How does a small helical protein hold on to a surface that is greasy in one place and strongly basic in the next? That is the problem this site poses. It is built from helices, and it shows tryptophan, phenylalanine, leucine, isoleucine, valine and methionine side by side with lysines and an arginine. The greasy side chains call for nonpolar partners that shut out water, while the basic ones call for acids, or at least for company that does not repel them.

The target is a utrophin-like protein from Ecdysozoa, possibly a single domain of it, and the binder is a 71-residue minibinder. Structures and outcomes alike are computed: each answer below is a change in binding that a model expects, not one that anybody has measured.

Target sequence: QQVDGPSATTLKYQRQKDERVDVQKKTFAKWINSQLEKVTEAPISDLFTDLQDGQKLLVLLEMLCGEKVKPERGKMRVHYLNNVNKALQILEKNNVKLVNISNNDIVDGSPKLTLGLVWSIILHWQVKDVMKDMVSVDNDNNY
Starting binder: SEEEEESINGLGLDKLLAEIRSLIKEGYRKLREAKRKGASKKDIRKIKRKIKKLRKIKKEFESLEKEAENQ

Modelled complex:
Amino acid sequence: QQVDGPSATTLKYQRQKDERVDVQKKTFAKWINSQLEKVTEAPISDLFTDLQDGQKLLVLLEMLCGEKVKPERGKMRVHYLNNVNKALQILEKNNVKLVNISNNDIVDGSPKLTLGLVWSIILHWQVKDVMKDMVSVDNDNNY
Amino acid sequence: SEEEEESINGLGLDKLLAEIRSLIKEGYRKLREAKRKGASKKDIRKIKRKIKKLRKIKKEFESLEKEAENQ
């Protein structure tokens, strides 16, 4: 009748996945907020929704690399797409290679691709001096 | 390297931590190589400093992760 629902084992698996996604989302939001605080910018509360309009991304990237870009303040999808595209262009200019991530993915709030974008930013700017200053150049650079 | 159970975690926090761990291992490999080749004390300190910085970054994200788990 009503109880065709998933087994107890399946429900536990789904809860663990949801919790892990939630932890990752919150962790990256906390990191972003620690950067935004340095320039007195209001924090985000939800990574997947609060980056969709591209405006926080542009503030973050200005703080990280100094490039000033005026965001579009409109609330139509085209404004969001343009802002995120500007952010992606800054990343490309800084040699951050993004695989299979488009402005549409970010505006759509794709969990996997939003997480991928943010981790690429973190890796580049948090560890860039270590990667750039590695002296031994033995062709072991597979990152 | 090969400890993830079912599938790769994609591009999220787990992948970020794995990349940092990989860079730390590479740092120790380069430290051993530098010592074996008789690198200067200055060069050895530079490598050690980079390893220390990577460990600090790893700890920062682990702390943020723990905070997120407690919310």

In the starting model, the binder's second and third helices do most of the work. Binder Leu16 sits on target Trp119, Ile122 and Leu123, binder Phe61 on target Phe28, Trp31 and Ile122, and binder Asp14 and Glu65 both pair with target Arg20.

Problem: The starting design is the current lead. Evaluate the effect of two swaps in the binder's second helix, L16F and E26K, on its predicted affinity for the target.

Solution: Predicted affinity decreases. Leu16 packs on target Trp119, Ile122 and Leu123. Phe16 keeps the first two but exchanges Leu123 for Val127, and binder Lys15 loses its packing on Trp119. Residue 26 has no steady contact as Glu or as Lys. Perhaps the bulkier ring suits this spot less well, though the swaps are tested only together. The starting design remains the lead.

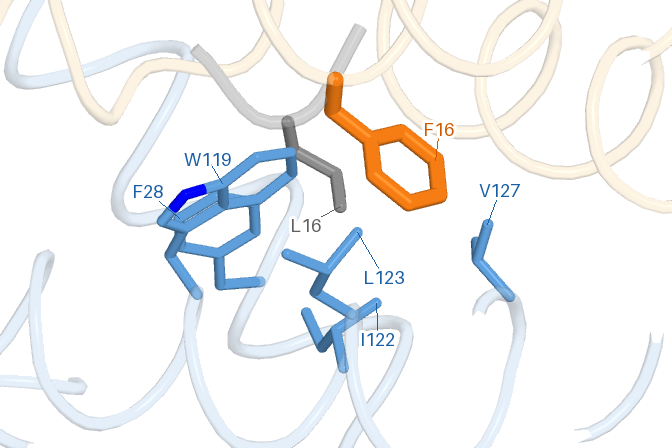
Close-up of L16F, with the old side chain in gray, the new one in orange and target residues Trp119, Ile122, Leu123 and Val127 among those in blue. Each close-up shows one of several predicted models, with close polar atoms joined by dashes; some don't hold up in repeat predictions, and the text doesn't count them.

Problem: What's the effect of L23F, in the second helix, and E60M, in the third, on predicted binding to the target?

Solution: Positive, according to the model. Leu23 has no steady contact, whereas Phe23 packs on target Val127, Lys128 and Met131. Glu60 only grazes target Gln126, and Met60 does little more, brushing Trp31 as well. The likely reason is that the larger aromatic ring covers nonpolar surface that leucine leaves open, but the share owed to Met60 is unknown. This design becomes the current lead.

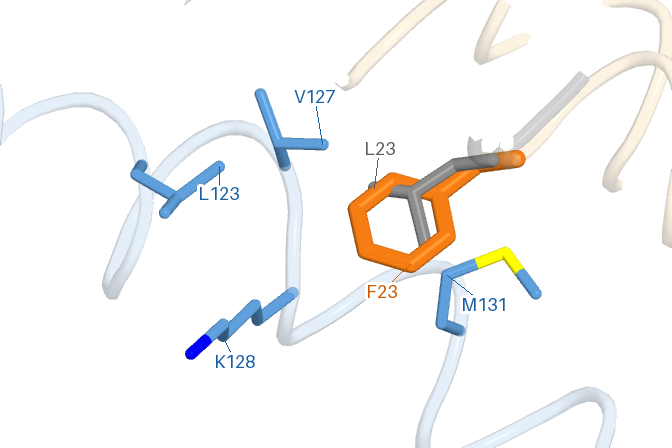
Close-up of L23F beside target residues Leu123, Val127, Lys128 and Met131.

Problem: State how the K50R and E67K substitutions, both in the third helix, alter the predicted interaction between the binder and the target.

Solution: The interaction is predicted to be diminished. Arg50 packs on the same target residues as Lys50 did, Val130, Asp133 and Met134, but a hydrogen bond to the backbone of Asp133 replaces the salt bridge with it. Glu67 has a salt bridge with target Lys30, and Lys67 merely packs there. Placing like charges together at that second site may well hurt, though neither swap is isolated. The lead is unchanged.

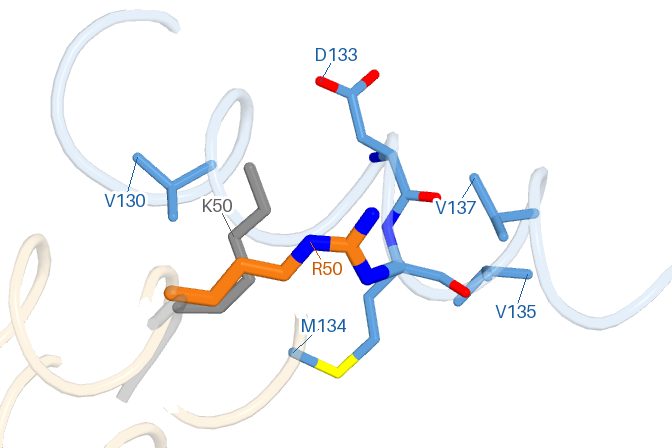
Close-up of K50R near target residues Val130, Asp133 and Met134.

Problem: Up, down, or flat: predicted binding after K46R and L64F, two more swaps in the third helix?

Solution: Up, by prediction. Lys46 has no steady contact, while Arg46 packs on target Val137. Leu64 already packs on target Lys30 and Trp31, and Phe64 adds Thr27. A wider, aromatic side chain probably covers more of this patch, but the two swaps share the credit. Both carry forward in the new lead.

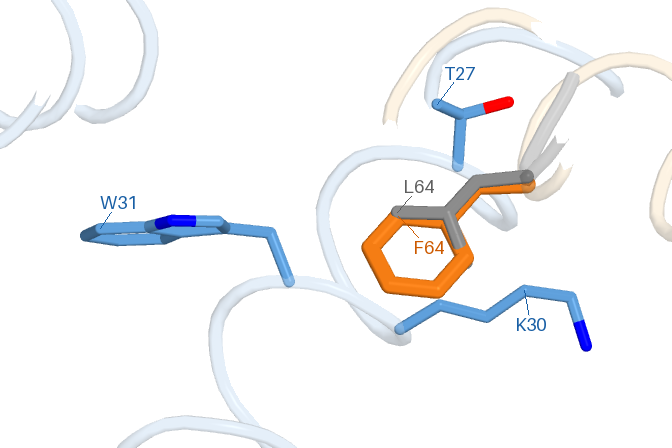
Close-up of L64F over target residues Thr27, Lys30 and Trp31.

Problem: Characterise the predicted binding outcome of G12A, a single swap at the start of the second helix.

Solution: Improved binding, as modelled. The backbone of residue 12 hydrogen-bonds to target Gln24 and Trp119 before and after. What Ala12 adds is packing on target Phe28, Leu115 and Trp119. A small nonpolar group among nonpolar neighbors is a plausible source of the gain, and here no other swap can claim it. Ala12 joins the lead.

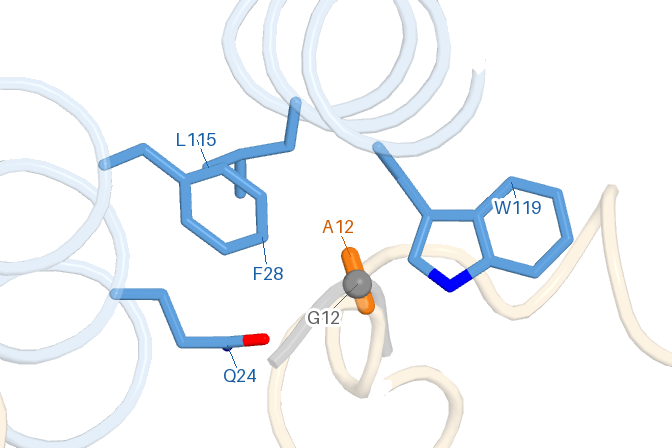
Close-up of G12A with target residues Gln24, Phe28, Leu115 and Trp119.

Problem: Evaluate the effect of F64W and A68P, one turn apart in the third helix, on the predicted affinity of the binder for the target.

Solution: No discernible effect on affinity is predicted. Trp64 packs on the same target residues as Phe64: Thr27, Lys30 and Trp31. Pro68 gives up Ala68's packing on target Val23 and Lys26. Nearby, binder Glu69 lets go of Val23 while Asn70 gains Lys26. The contacts do not show why these losses cost so little. The lead keeps Phe64 and Ala68.

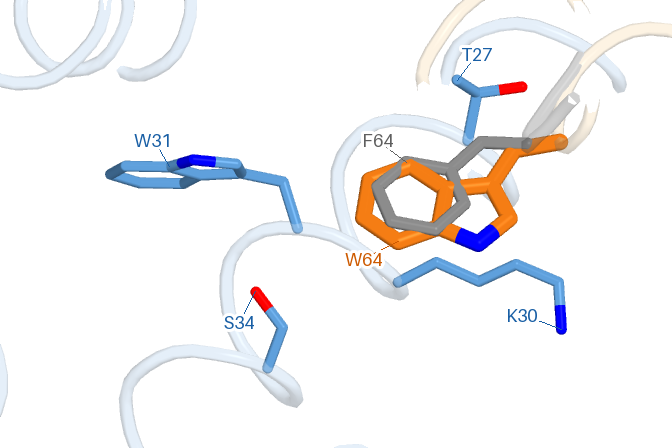
Close-up of F64W beside target residues Thr27, Lys30, Trp31 and Ser34.

Problem: What's the effect of E3I, in the first helix, and E65L, in the third, on predicted binding?

Solution: Negative, and the predicted drop is large. Residue 3 has no steady contact either way. Glu65, however, forms a salt bridge with target Arg20, and Leu65 only brushes Val23 and Thr27. Leucine carries no charge to pair with arginine, which is the likeliest reason, although the swaps come as a pair. The lead stands.

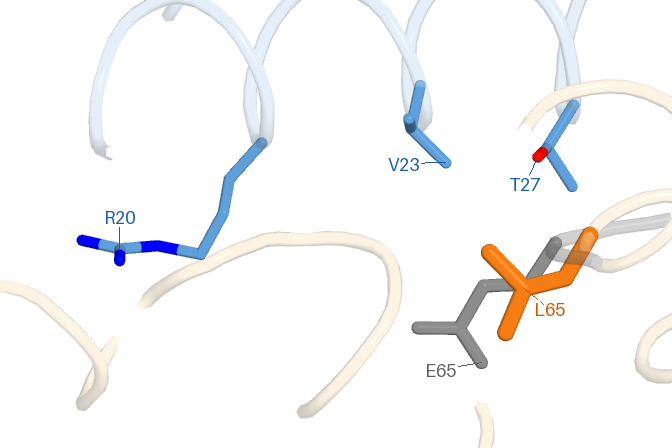
Close-up of E65L near target residues Arg20, Val23 and Thr27.

Problem: State how the L16A substitution, alone this time, alters the predicted interaction between the binder and the target.

Solution: The interaction is greatly diminished in the prediction. Ala16 keeps target Trp119 but loses Ile122 and Leu123. Around it, binder Ala12 loses its backbone hydrogen bond to Trp119, and Lys15 its packing there. Binder Glu19 gains a hydrogen bond and packing on Trp119, and Phe23 reaches Leu123, without making up the difference. Alanine is probably just too small to fill the space. Leu16 stays in the lead.

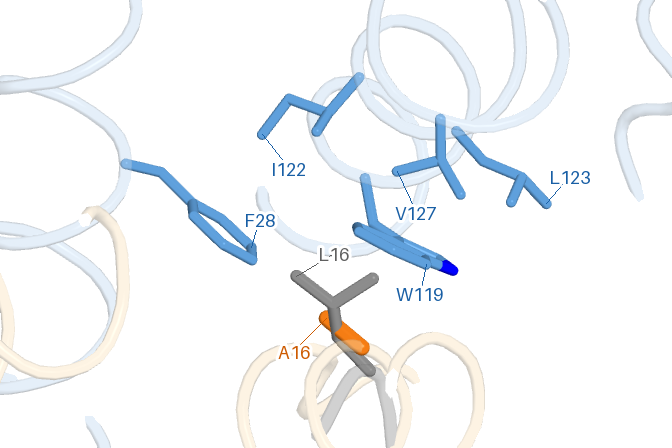
Close-up of L16A with target residues Trp119, Ile122, Leu123 and Val127 among those drawn.

Problem: Up, down, or flat: predicted binding after L11G, in the loop before the second helix, K30F, in that helix, and F64W, in the third?

Solution: Up, the model says. Residue 11 grazes target Gln24 as Leu or as Gly. Binder Lys30 has no steady contact, but Phe30 packs on target Met134 and Val135. Trp64 holds the same three residues as Phe64. Elsewhere, binder Glu69 gains a salt bridge with target Arg20, while Glu67 loses packing on target Lys30 and Gln71 on Lys26. Phe30's new nonpolar contacts are the clearest candidate for the gain, but nothing isolates them. All three swaps enter the lead.

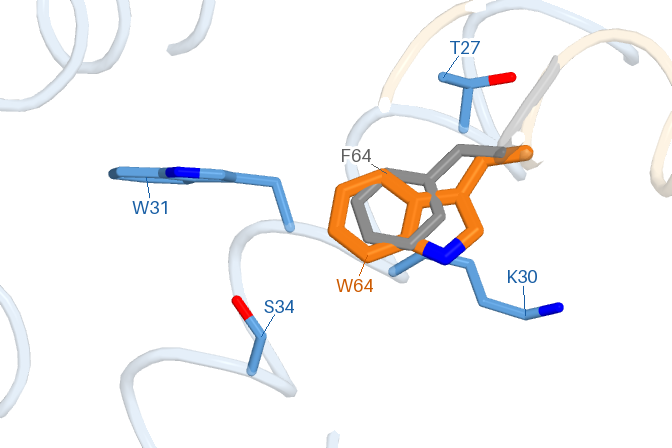
Close-up of F64W, here made alongside L11G and K30F, with target residues Thr27, Lys30, Trp31 and Ser34.

Problem: Characterise the predicted binding outcome of G11D, F30P and F61M, one swap in the loop and one in each of the two main helices.

Solution: Impaired binding is expected. Asp11 gains a salt bridge with target Arg20 and packs on it and Gln24. Pro30 loses Met134 and Val135 altogether. Met61 keeps target Trp31 but trades Ile122 for Phe28. Farther off, binder Leu13 drops Gln24, while Glu5 gains a salt bridge with target Lys112 and Leu54 gains Met131. Losing two aromatic side chains from greasy surface may outweigh the added charge pairs. The lead is kept.

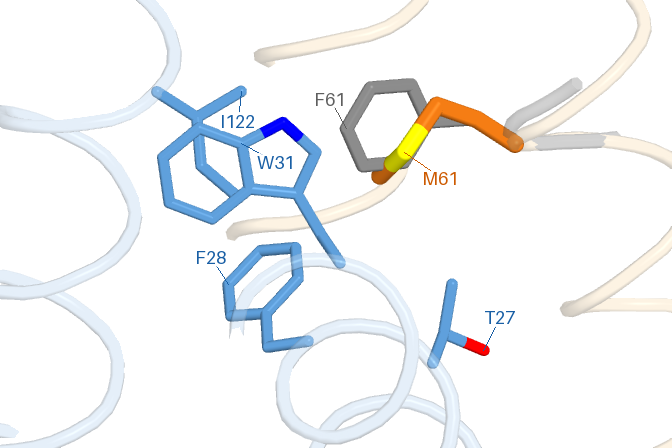
Close-up of F61M near target residues Thr27, Phe28, Trp31 and Ile122.

Problem: Evaluate the effect of I20L, in the second helix, and W64L, in the third, on the binder's predicted affinity for the target.

Solution: Affinity decreases, by prediction. Leu20 packs on target Val127 just as Ile20 does. Leu64 keeps target Lys30 and Trp31 but loses Thr27. Binder Leu16 also loses Leu123, Phe23 loses Lys128 and Lys50 loses Val130, against one gain, Leu54 on Met131. Leucine's smaller surface at position 64 is a reasonable suspect, not a proven one. The lead retains Ile20 and Trp64.

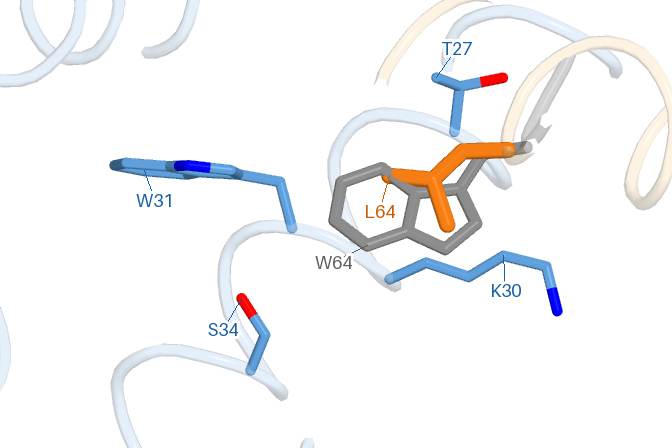
Close-up of W64L beside target residues Thr27, Lys30, Trp31 and Ser34.

Problem: What's the effect of K50S, F61M and A68N, all in the third helix, on predicted binding?

Solution: Negative, again as a prediction. Lys50 packs on target Val130 and Met134 and hydrogen-bonds to the backbone of Val130, whereas Ser50 keeps only Met134. Met61 once more exchanges Ile122 for Phe28. Asn68 holds Val23 and Lys26 and adds a hydrogen bond to Thr27. Binder Phe23 loses Lys128, Trp64 loses Thr27, and Leu54 gains Val127. Serine is probably too short to replace lysine, but three swaps share the blame. The lead does not move.

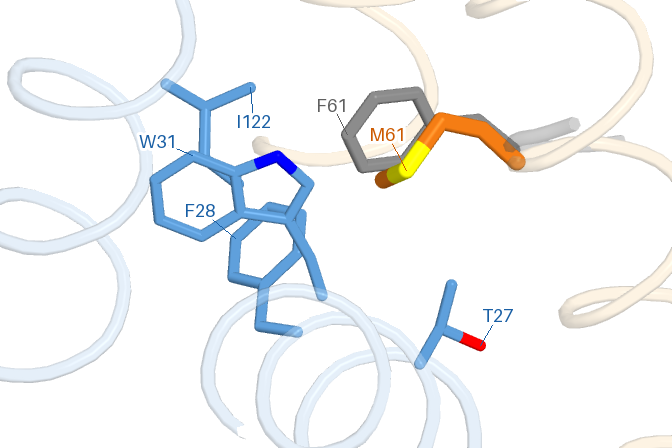
Close-up of F61M, here made alongside K50S and A68N, with target residues Phe28, Trp31 and Ile122 among those drawn.

Problem: State how the I8M substitution, in the first helix, and F61Y, in the third, alter the predicted interaction between the binder and the target.

Solution: They leave it unaltered, as far as the model can tell. Residue 8 has no steady contact before or after. Tyr61 keeps target Trp31 and Ile122, adds packing on Thr27 and Gln126, and hydrogen-bonds to Gln126. Binder Leu16 loses Leu123. The polar hydroxyl may pay for its new bond by giving up water. The lead keeps Ile8 and Phe61.

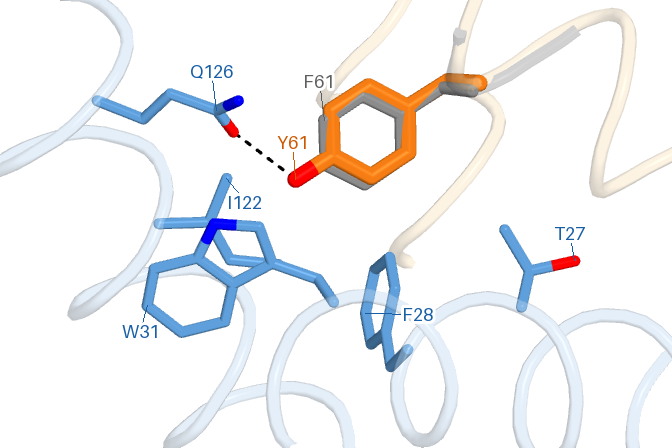
Close-up of F61Y with target residues Thr27, Trp31, Ile122 and Gln126 among those drawn.

Problem: Up, down, or flat: predicted binding after R46M and A68E, at opposite ends of the third helix?

Solution: Flat, in the prediction. Arg46 grazes target Val137, and Met46 grazes it and Asp133. Glu68 keeps Val23 and Lys26 and adds a salt bridge with target Lys30. Binder Asp43 also gains Val137, and Leu54 gains Met131. Since binder Glu67 already pairs with Lys30, a second acid may add little. The lead carries on unchanged.

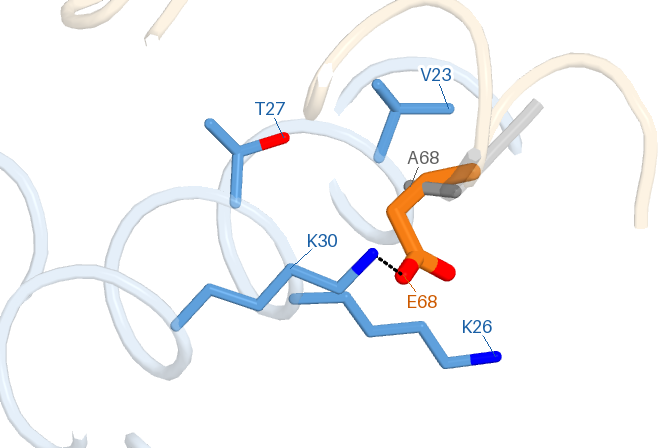
Close-up of A68E near target residues Val23, Lys26, Thr27 and Lys30.

Problem: Characterise the predicted binding outcome of I47Y, a lone swap in the third helix.

Solution: Unchanged binding, by the model's estimate. Ile47 only grazes target Met134. Tyr47 packs on it and hydrogen-bonds to the backbone of Val135, and binder Lys37 gains a salt bridge with Asp138. On paper this looks like progress, and the contacts do not explain why none is predicted. Ile47 stays.

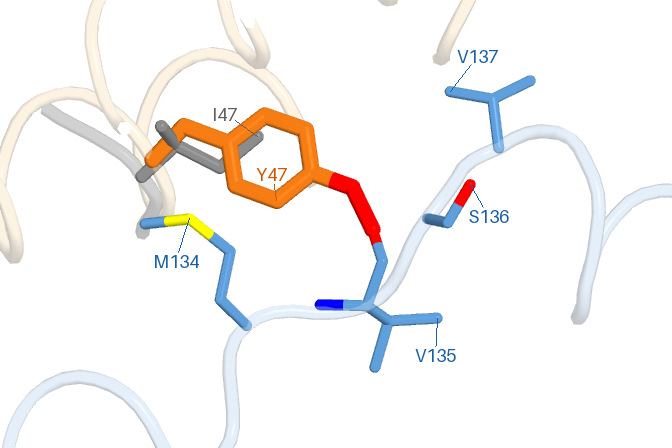
Close-up of I47Y beside target residues Met134, Val135, Ser136 and Val137.

Problem: Evaluate the effect of E5Y, in the first helix, with D43E and W64Y, in the third, on the predicted affinity of the binder for the target.

Solution: No discernible effect on affinity is predicted. Residue 5 has no steady contact either way, and Glu43 merely grazes target Ser136. Tyr64 packs on Thr27, Lys30 and Trp31, exactly as Trp64 does, and binder Gln71 gains Lys26. One aromatic ring seems able to stand in for another here. The lead is not replaced.

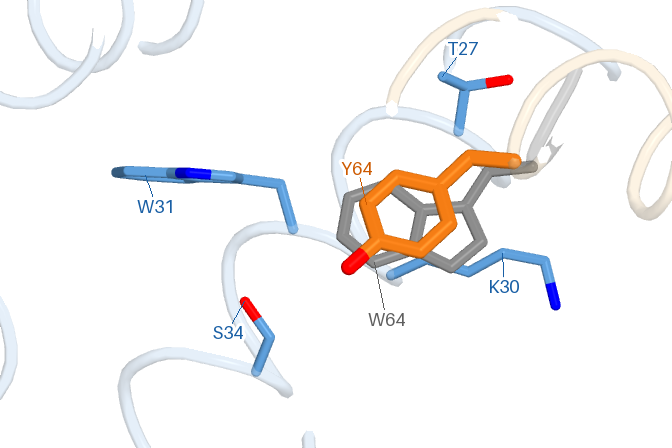
Close-up of W64Y over target residues Thr27, Lys30, Trp31 and Ser34.

The best design overall is therefore the one that took in L11G, K30F and F64W on top of the earlier gains. It differs from the start by L11G, G12A, L23F, K30F, K46R, E60M and L64W, and its predicted binding is far better.

Final binder: SEEEEESINGGALDKLLAEIRSFIKEGYRFLREAKRKGASKKDIRRIKRKIKKLRKIKKMFESWEKEAENQ

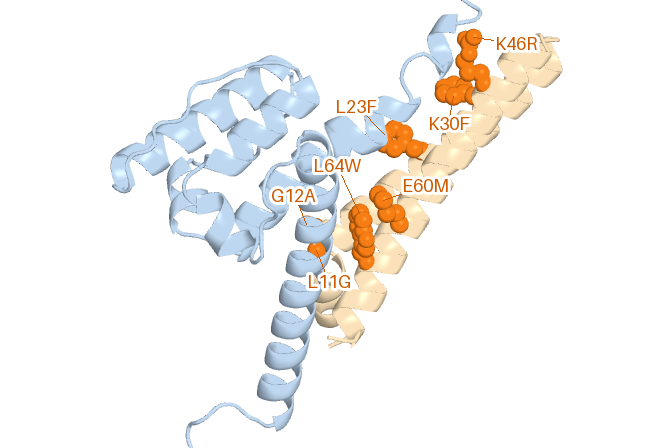
The whole final complex, target in pale blue and binder in pale orange, with the side chains that differ from the start as orange spheres.

What, then, does this target want from a binder? The predictions favor a nonpolar core first. Position 16 wants leucine: alanine alone costs a great deal, and phenylalanine falls in a paired test. Position 12 rewards a small methyl group. Positions 23 and 30 appear to want phenylalanine, against target Val127 and Met131 and against Met134 and Val135, though both arrived with other swaps. Position 64 favors an aromatic side chain over leucine, with little to choose among Phe, Trp and Tyr. Position 61 tolerates Phe or Tyr, while both designs with Met there fall, each in mixed company.

Around that core, charge matters. An acid at 65 faces target Arg20, and an acid at 67 faces target Lys30. Replacing either goes with a predicted loss, a large one at 65, though always alongside another swap. Lysine at 50 looks better than arginine or serine, with the same caution.

What should be avoided? Shrinking Leu16, removing the acid at 65, and setting a positive charge against target Lys30. Nor should a new polar contact be mistaken for a gain: those added at 11, 47, 61 and 68 never bring a predicted improvement.